How does a protein grip a surface that is partly greasy and partly charged? This site on 7,8-dihydroneopterin aldolase from Bacteroidota sets a loop rich in proline and hydrophobic residues beside helices studded with lysine, arginine and glutamate. A binder has to cover the first without stranding the charges on the second.

The target sequence: MLTVHLEDLVFHAHHGVYSGESAVGNSFQVSLSVSYDEENIKLNDLQNVINYEELYNIVKKRMAIPMPLLEEVAESIIRKIRHEYAKIKKVSITILKLNAPIEGIHGKVGITLTKKFD

The starting binder, a 119-residue nanobody: QVQLVESGGGLVQAGGSLRLSCTASGRTSSIKGLAWFRQAPGKEREFLATVYAKRDKIYYMDSVKGRFTISRDKGKNTVYLQMDSLKPEDTAVYYCTAMPDYDFWFDYWGQGTQVTVSS

Structure prediction before any mutation:
């Protein structure tokens, strides 16, 4: 099983529940892992090799359009990755808000969504 | 499979107003949301506003909030961008894009409409 990692990517984005939060934007940290069976890679199928640059572009494009909930952002990224790469076995994405506007919180807050495929 | 056509651009003096429209055709029953972007000469496309079909949730970038209003007409698969208090820095090609049910929103773009704001 091969896993491709993108760790601690930082984006400025406008996701959030309230217009004030979405208007100013926030810094988000995104970590992504994609797992698949490497034994199915053939020389004539090199175009099916999952690379981190393609995964990064999927995340970047999704982060460019605001959504109310980080769960929806995460789900849509996983759906896009599954659509582009039918051979994946597992995808895990973590999205953290780095400067959450919650009194008393000085850390990162967010979600992890993990999907497994047969 | 979704075609998008923008219209309503033109030349306007600073302080003026324009109303852009974007009409979607083709497989429009699956559209989850619509968004406006713009691209000034020599710059990257910049997100402006989006409206999601579910609950008509709307988002604006800070640079246009209070001056631009996004709306849609469900019956015509049309989204509008009302642009008031236009500034020379609003000069750009304005594009709309669609977000289908399977979240491939950046696969469908219109051809763009030019907005020019003179001082």
């Amino acid at each position: 099983m091969l896993t491709v990692h993108l760790e601690d990517l930082v984006f400025h984005a406008h996701h959030g529940v309230y217009s004030g939060e979405s208007a100013v934007g926030n810094s988000f940290q995104v970590s992504l892992s994609v797992s698949y069976d490497e034994e199915n890679i053939k020389l004539n199928d090199l175009q099916n090799v999952i690379n981190y640059e393609e995964l990064y572009n999927i995340v970047k494009k999704r982060m460019a359009i605001p959504m109310p909930l980080l769960e929806e952002v995460a789900e849509s990224i996983i759906r896009k990755i599954r659509h582009e790469y039918a051979k994946i076995k597992k995808v895990s994405i973590t999205i953290l808000k780095l400067n959450a506007p919650i009194e008393g919180i000085h850390g990162k807050v967010g979600i992890t969504l993990t999907k497994k495929f047969d | 499979q979704v075609q998008l056509v923008e219209s309503g651009g033109g030349l306007v003096q600073a302080g003026g107003s324009l109303r852009l429209s974007c009409t979607a055709s083709g497989r429009t029953s699956s559209i989850k949301g619509l968004a406006w972007f713009r691209q000034a000469p020599g710059k990257e496309r910049e997100f402006l506003a989006t409206v999601y079909a579910k609950r008509d949730k709307i988002y604006y970038m800070d640079s246009v909030k209070g001056r631009f209003t996004i709306s849609r007409d469900k019956g015509k698969n049309t989204v509008y961008l009302q642009m008031d208090s236009l500034k020379p820095e609003d000069t750009a090609v304005y594009y709309c894009t669609a977000m289908p049910d399977y979240d491939f929103w950046f696969d469908y773009w219109g051809q763009g409409t030019q907005v020019t704001v003179s001082s």

Every structure and binding outcome here is computed, and none is measured. Residues are numbered sequentially along each chain, with no antibody scheme. At the outset, the nanobody's CDR2 and framework meet the target's I65–P68 loop, while CDR3 lies against the helices. A script picks the swaps, always in the nanobody, and each step is compared with the incumbent, the best design so far.

Step 1. In CDR2, Y59 hydrogen-bonds to the backbone of target G16 and rests on S22 and P66–P68. What does Y59→M do to predicted affinity?

Result: It leaves it about the same, and the starting design stays. Methionine gives up the hydrogen bond but still covers target P66–P68, which suggests that nonpolar coverage matters more.

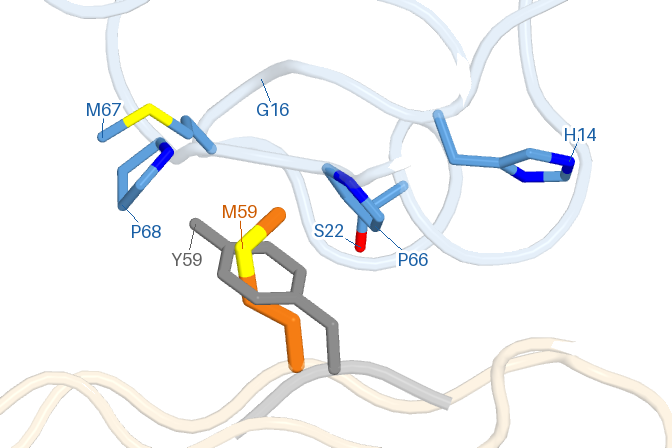
Y59→M near target G16 and P66–P68, with the old side chain gray, the new one orange and target residues blue. Dashes in these pictures mark polar contacts in a single prediction; the text counts only contacts that most of the models share.

Step 2. CDR2's Y52 lies on target P66 and M67 and hydrogen-bonds to the P66 backbone, while CDR3's W105 touches target R62 and I65. Is Y52→M with W105→H neutral for binding?

Result: No, it is predicted to be detrimental, and both are dropped. No reliable pose emerges, so neither swap can be singled out.

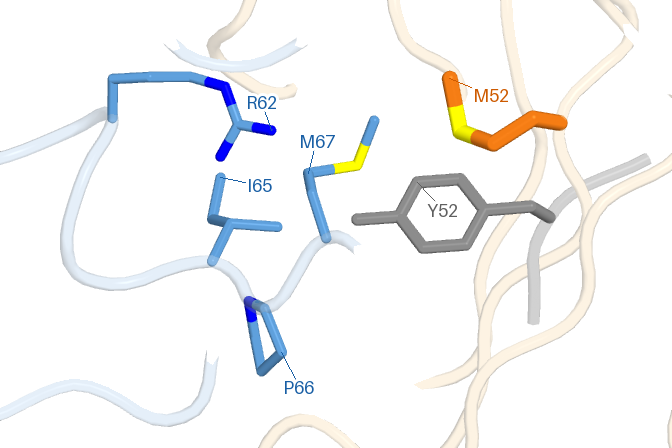
Y52→M beside target P66 and M67.

Step 3. Nearby in CDR2, K57 only grazes target V17 and P68. Does Y52→F with K57→V affect modelled binding?

Result: It doesn't appear to, so the incumbent stands. Phenylalanine covers target P66–P68 and valine merely brushes P68. The hydroxyl of Y52 looks dispensable.

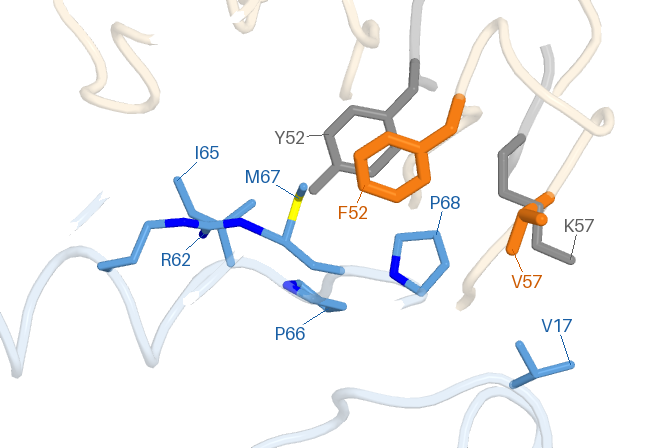
Y52→F and K57→V near target V17 and P66–P68.

Step 4. In CDR3, D103 touches target S76 and forms a salt bridge with R79, while F104 leans on target K80 and H83. Should D103→N with F104→Y keep, gain or lose binding?

Result: A large gain is predicted, and this becomes the incumbent. N103 hardly touches target R79, but Y104 settles against E72, E75 and S76, with a backbone hydrogen bond involving R62. The nanobody's Y102 and W105 add hydrogen bonds to target R79 and S76. Better seating of CDR3 probably outweighs the lost salt bridge, though the two swaps share the credit.

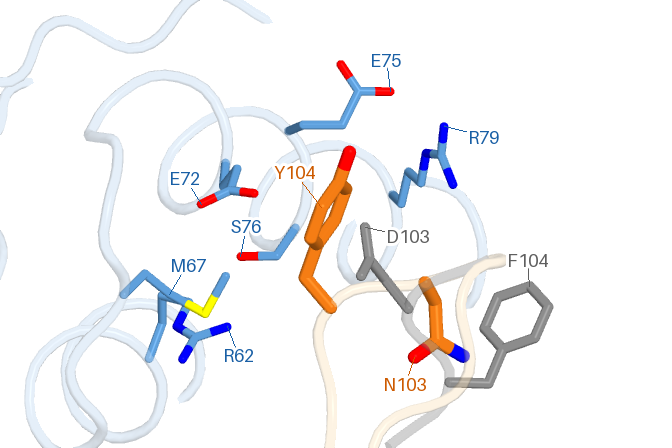
D103→N and F104→Y near target E72, S76 and R79, with the old binder laid onto the new pose.

Step 5. Y104 now lies against the target helix at E72, E75 and S76. In the model, does Y104→Q tighten or loosen the complex?

Result: It loosens it greatly and is discarded. No dependable pose remains. Glutamine can hydrogen-bond too, so the missing ingredient is probably the broad ring.

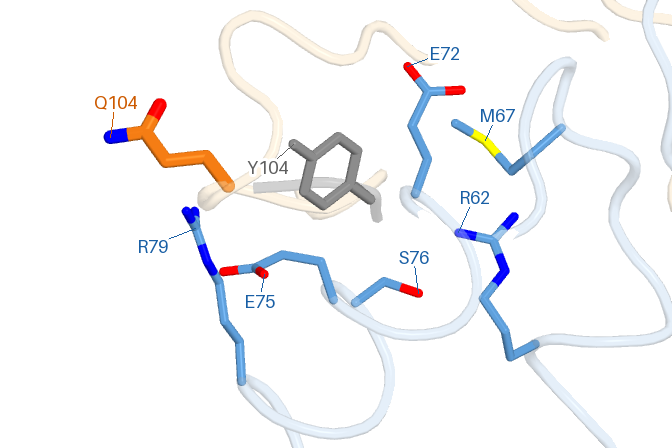
Y104→Q near target E72, E75 and S76, with the variant laid onto the earlier pose.

Step 6. In the incumbent, K57 touches target V17 and hydrogen-bonds to its backbone, and CDR3's M99 contacts target M67. What does K57→Y with M99→I do to computed affinity?

Result: It reduces it, and neither is kept. Y57 meets target P68, I99 meets I65, and the pose shifts, costing the nanobody's Y59 and Y104 their hydrogen bonds to target G16 and R62. Either swap could be responsible.

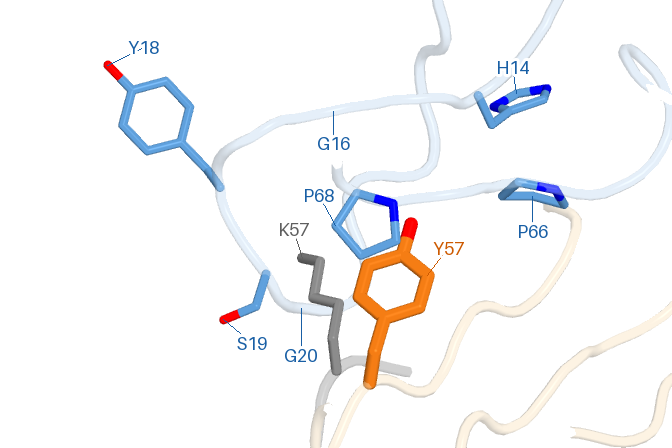
K57→Y near target G16, Y18 and P68.

Step 7. Is K57→T, replacing that same partner of target V17, a neutral change?

Result: Yes, it is predicted to be neutral, and K57 stays. Threonine makes no lasting contact, while the nanobody's K32 picks up a salt bridge to target E72. Either the V17 contact is worth little or the new bridge compensates.

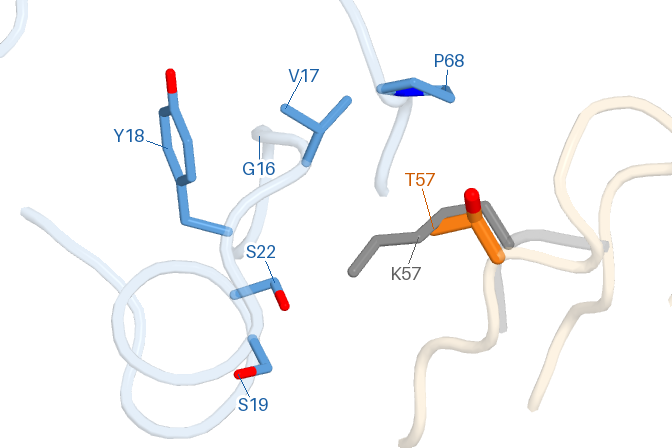
K57→T near target V17 and P68.

Step 8. In the incumbent, CDR1's K32 has no steady partner on the target. Does K32→Y affect modelled binding?

Result: It seems to: binding improves greatly, giving a new incumbent. Y32 lies against target E72 and hydrogen-bonds to it. CDR2's R55 also forms a salt bridge with E72 and contacts target P68 and L69. A rigid ring with a hydroxyl donor plausibly holds this glutamate more steadily than a flexible lysine.

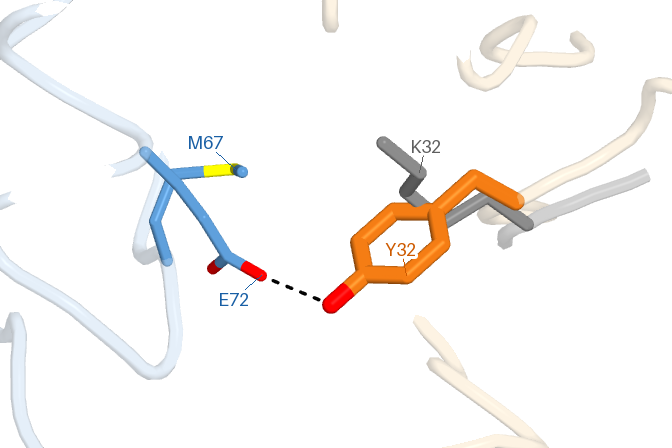
K32→Y beside target M67 and E72.

Step 9. W105 now touches target I58, K61, R62, S76 and K80 and hydrogen-bonds to the S76 backbone, while its CDR3 neighbor F106 rests on target I65. Is W105→Y with F106→R expected to keep, gain or lose binding?

Result: It is likely to lose a great deal, and both are rejected. The model finds no convincing pose. A smaller ring may underfill the space between the helices, or arginine may clash with the positive charges nearby.

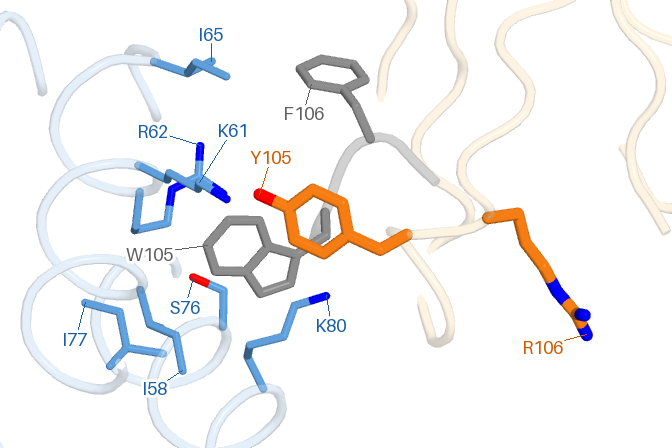
W105→Y and F106→R near target K61, R62, I65 and S76, with the variant laid onto the earlier pose.

Step 10. Y59 still bonds to target G16 and covers S22, P66 and P68. In the model, does Y59→P tighten or loosen the complex?

Result: It loosens it sharply, so Y59 stays. Proline only skims target S22 and A23. It lacks the reach to cover the loop and may also strain the nanobody's backbone.

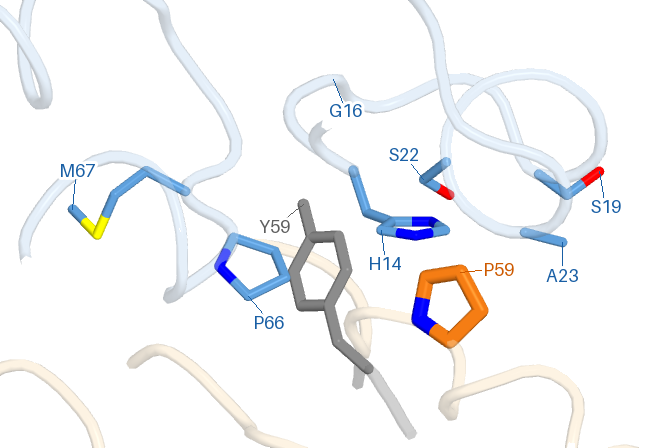
Y59→P near target S22, A23 and P66.

Step 11. What does Y59→F, removing the hydroxyl from the residue that bonds to target G16, do to predicted affinity?

Result: It leaves it essentially alone, and the incumbent holds. Phenylalanine covers target S22 and P66–P68 without the hydrogen bond. As with methionine, nonpolar bulk seems sufficient.

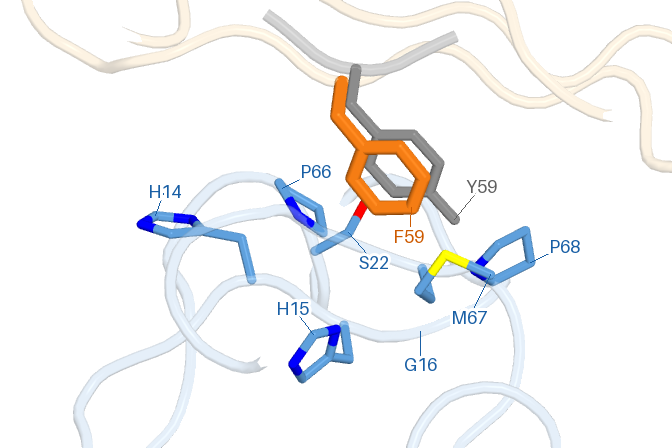
Y59→F near target G16, S22 and P66–P68.

Step 12. CDR3's Y102 makes a backbone hydrogen bond to target R79. Is Y102→F neutral for binding?

Result: Yes, in the model, and Y102 is retained. The bond survives, as expected of one that does not use the side chain.

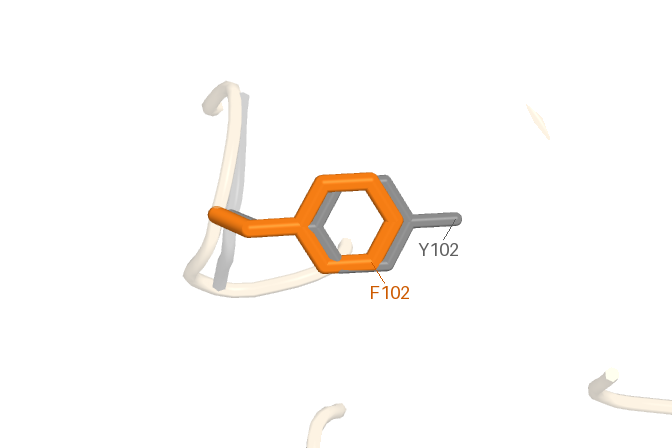
Y102→F, with no target residue close enough to draw.

Step 13. N103 makes only glancing contact with target S76 and R79. Does N103→L affect computed binding?

Result: It seems to: binding weakens greatly, and leucine is dropped. It gains contact with target R79 and H83, but the nanobody's Y104 and K57 lose their hydrogen bonds to target R62 and V17. A small polar residue here may help CDR3 sit properly.

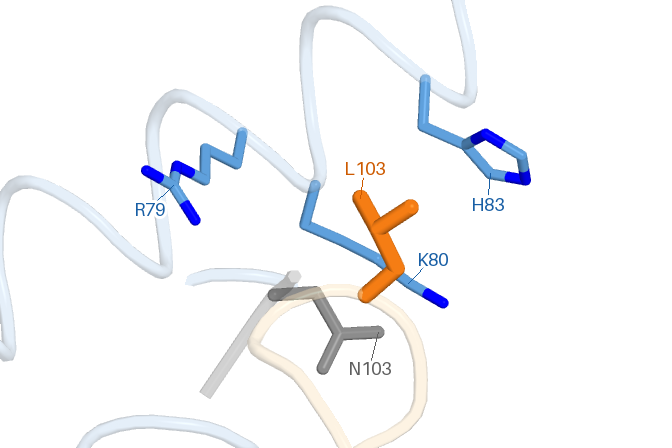
N103→L near target R79, K80 and H83, with the old binder laid onto the new pose.

Step 14. Y52 bonds to the backbone of target P66 and covers M67 and P68, while Y102 bonds to target R79. Should Y52→W with Y102→H keep, gain or lose binding?

Result: A loss is predicted, and neither is kept. H102 preserves the backbone bond and W52 covers target P66–P68, but the nanobody's K57 loses target V17 and its F47 loses I65. The larger ring may crowd the interface, though histidine cannot be cleared.

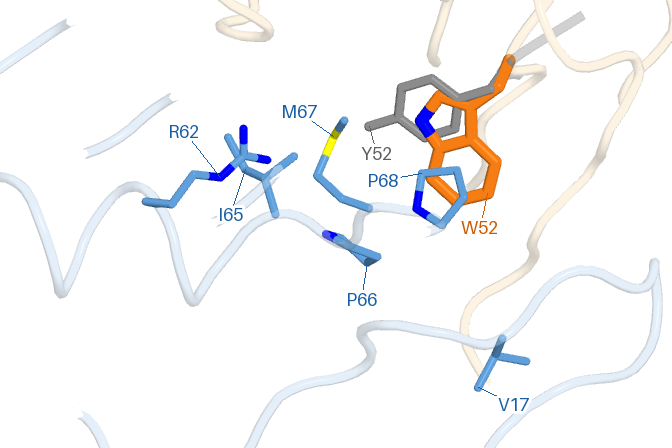
Y52→W beside target P66–P68.

Step 15. With Y59 on the target's P66 and P68, and Y102 bonded to its R79, does Y59→N with Y102→F tighten or loosen the modelled complex?

Result: It loosens it greatly, and the incumbent stays. F102 keeps its bond, but N59 has no stable contact. Since Y102→F alone is neutral, the short, polar asparagine is the likely cause.

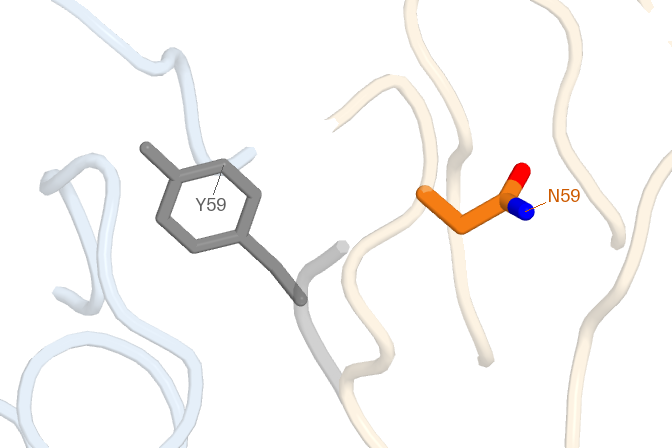
Y59→N, with the old binder laid onto the new pose and no target residue close enough to draw.

Step 16. What does Y52→S, at the residue spanning target P66–P68, do to predicted affinity?

Result: It reduces it steeply and is set aside. Serine just grazes target P68. A hydroxyl apparently cannot stand in for the ring.

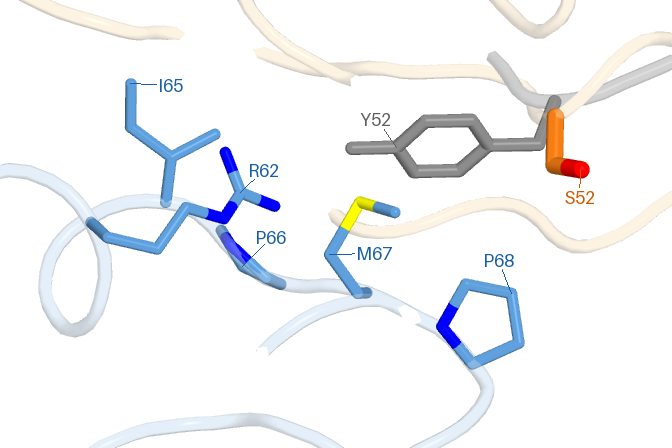
Y52→S near target P66–P68.

Step 17. Is Y52→P, facing that same stretch of target loop, a neutral change?

Result: No, it is predicted to be strongly detrimental, and Y52 stays. Proline makes no lasting contact, and the nanobody's Y32, F37 and R55 lose packing against target E72, I65 and L69, respectively. The ring may steady its neighbors as well as cover the loop.

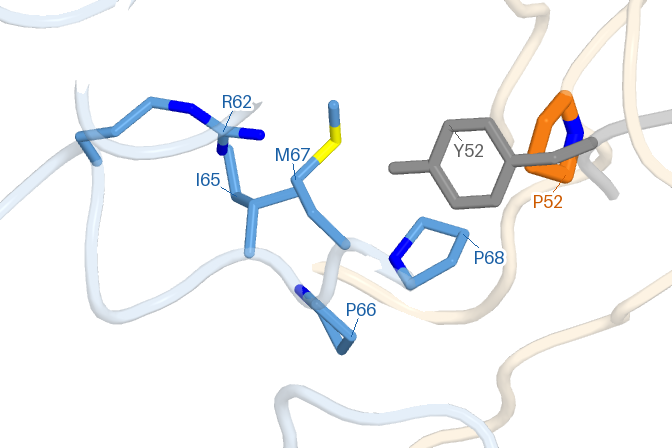
Y52→P near target I65–P68.

The best design is the incumbent from step 8, carrying K32→Y, D103→N and F104→Y. It is predicted to bind far better than the start, with a confidently modelled interface.

Its sequence: QVQLVESGGGLVQAGGSLRLSCTASGRTSSIYGLAWFRQAPGKEREFLATVYAKRDKIYYMDSVKGRFTISRDKGKNTVYLQMDSLKPEDTAVYYCTAMPDYNYWFDYWGQGTQVTVSS

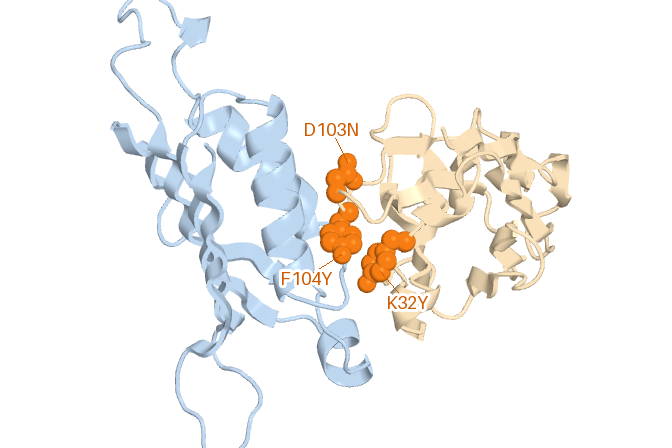
The final complex, with the target pale blue, the binder pale orange and the side chains that differ from the start as orange spheres.

So what does this target want? Over its P66–P68 loop, the predictions favor a six-membered aromatic ring at binder position 52 and a sizeable nonpolar side chain at 59, with hydroxyls optional at both. Around target E72, they favor tyrosines at binder positions 32 and 104, supported by the R55 salt bridge. The nanobody's W105 between the helices and F106 on target I65 look worth keeping, though neither is tested alone.

Binder position 103 does best with asparagine, while 57 accepts threonine and 102 accepts phenylalanine. The predictions argue against proline or short polar residues at 52 and 59, glutamine at 104 and leucine at 103.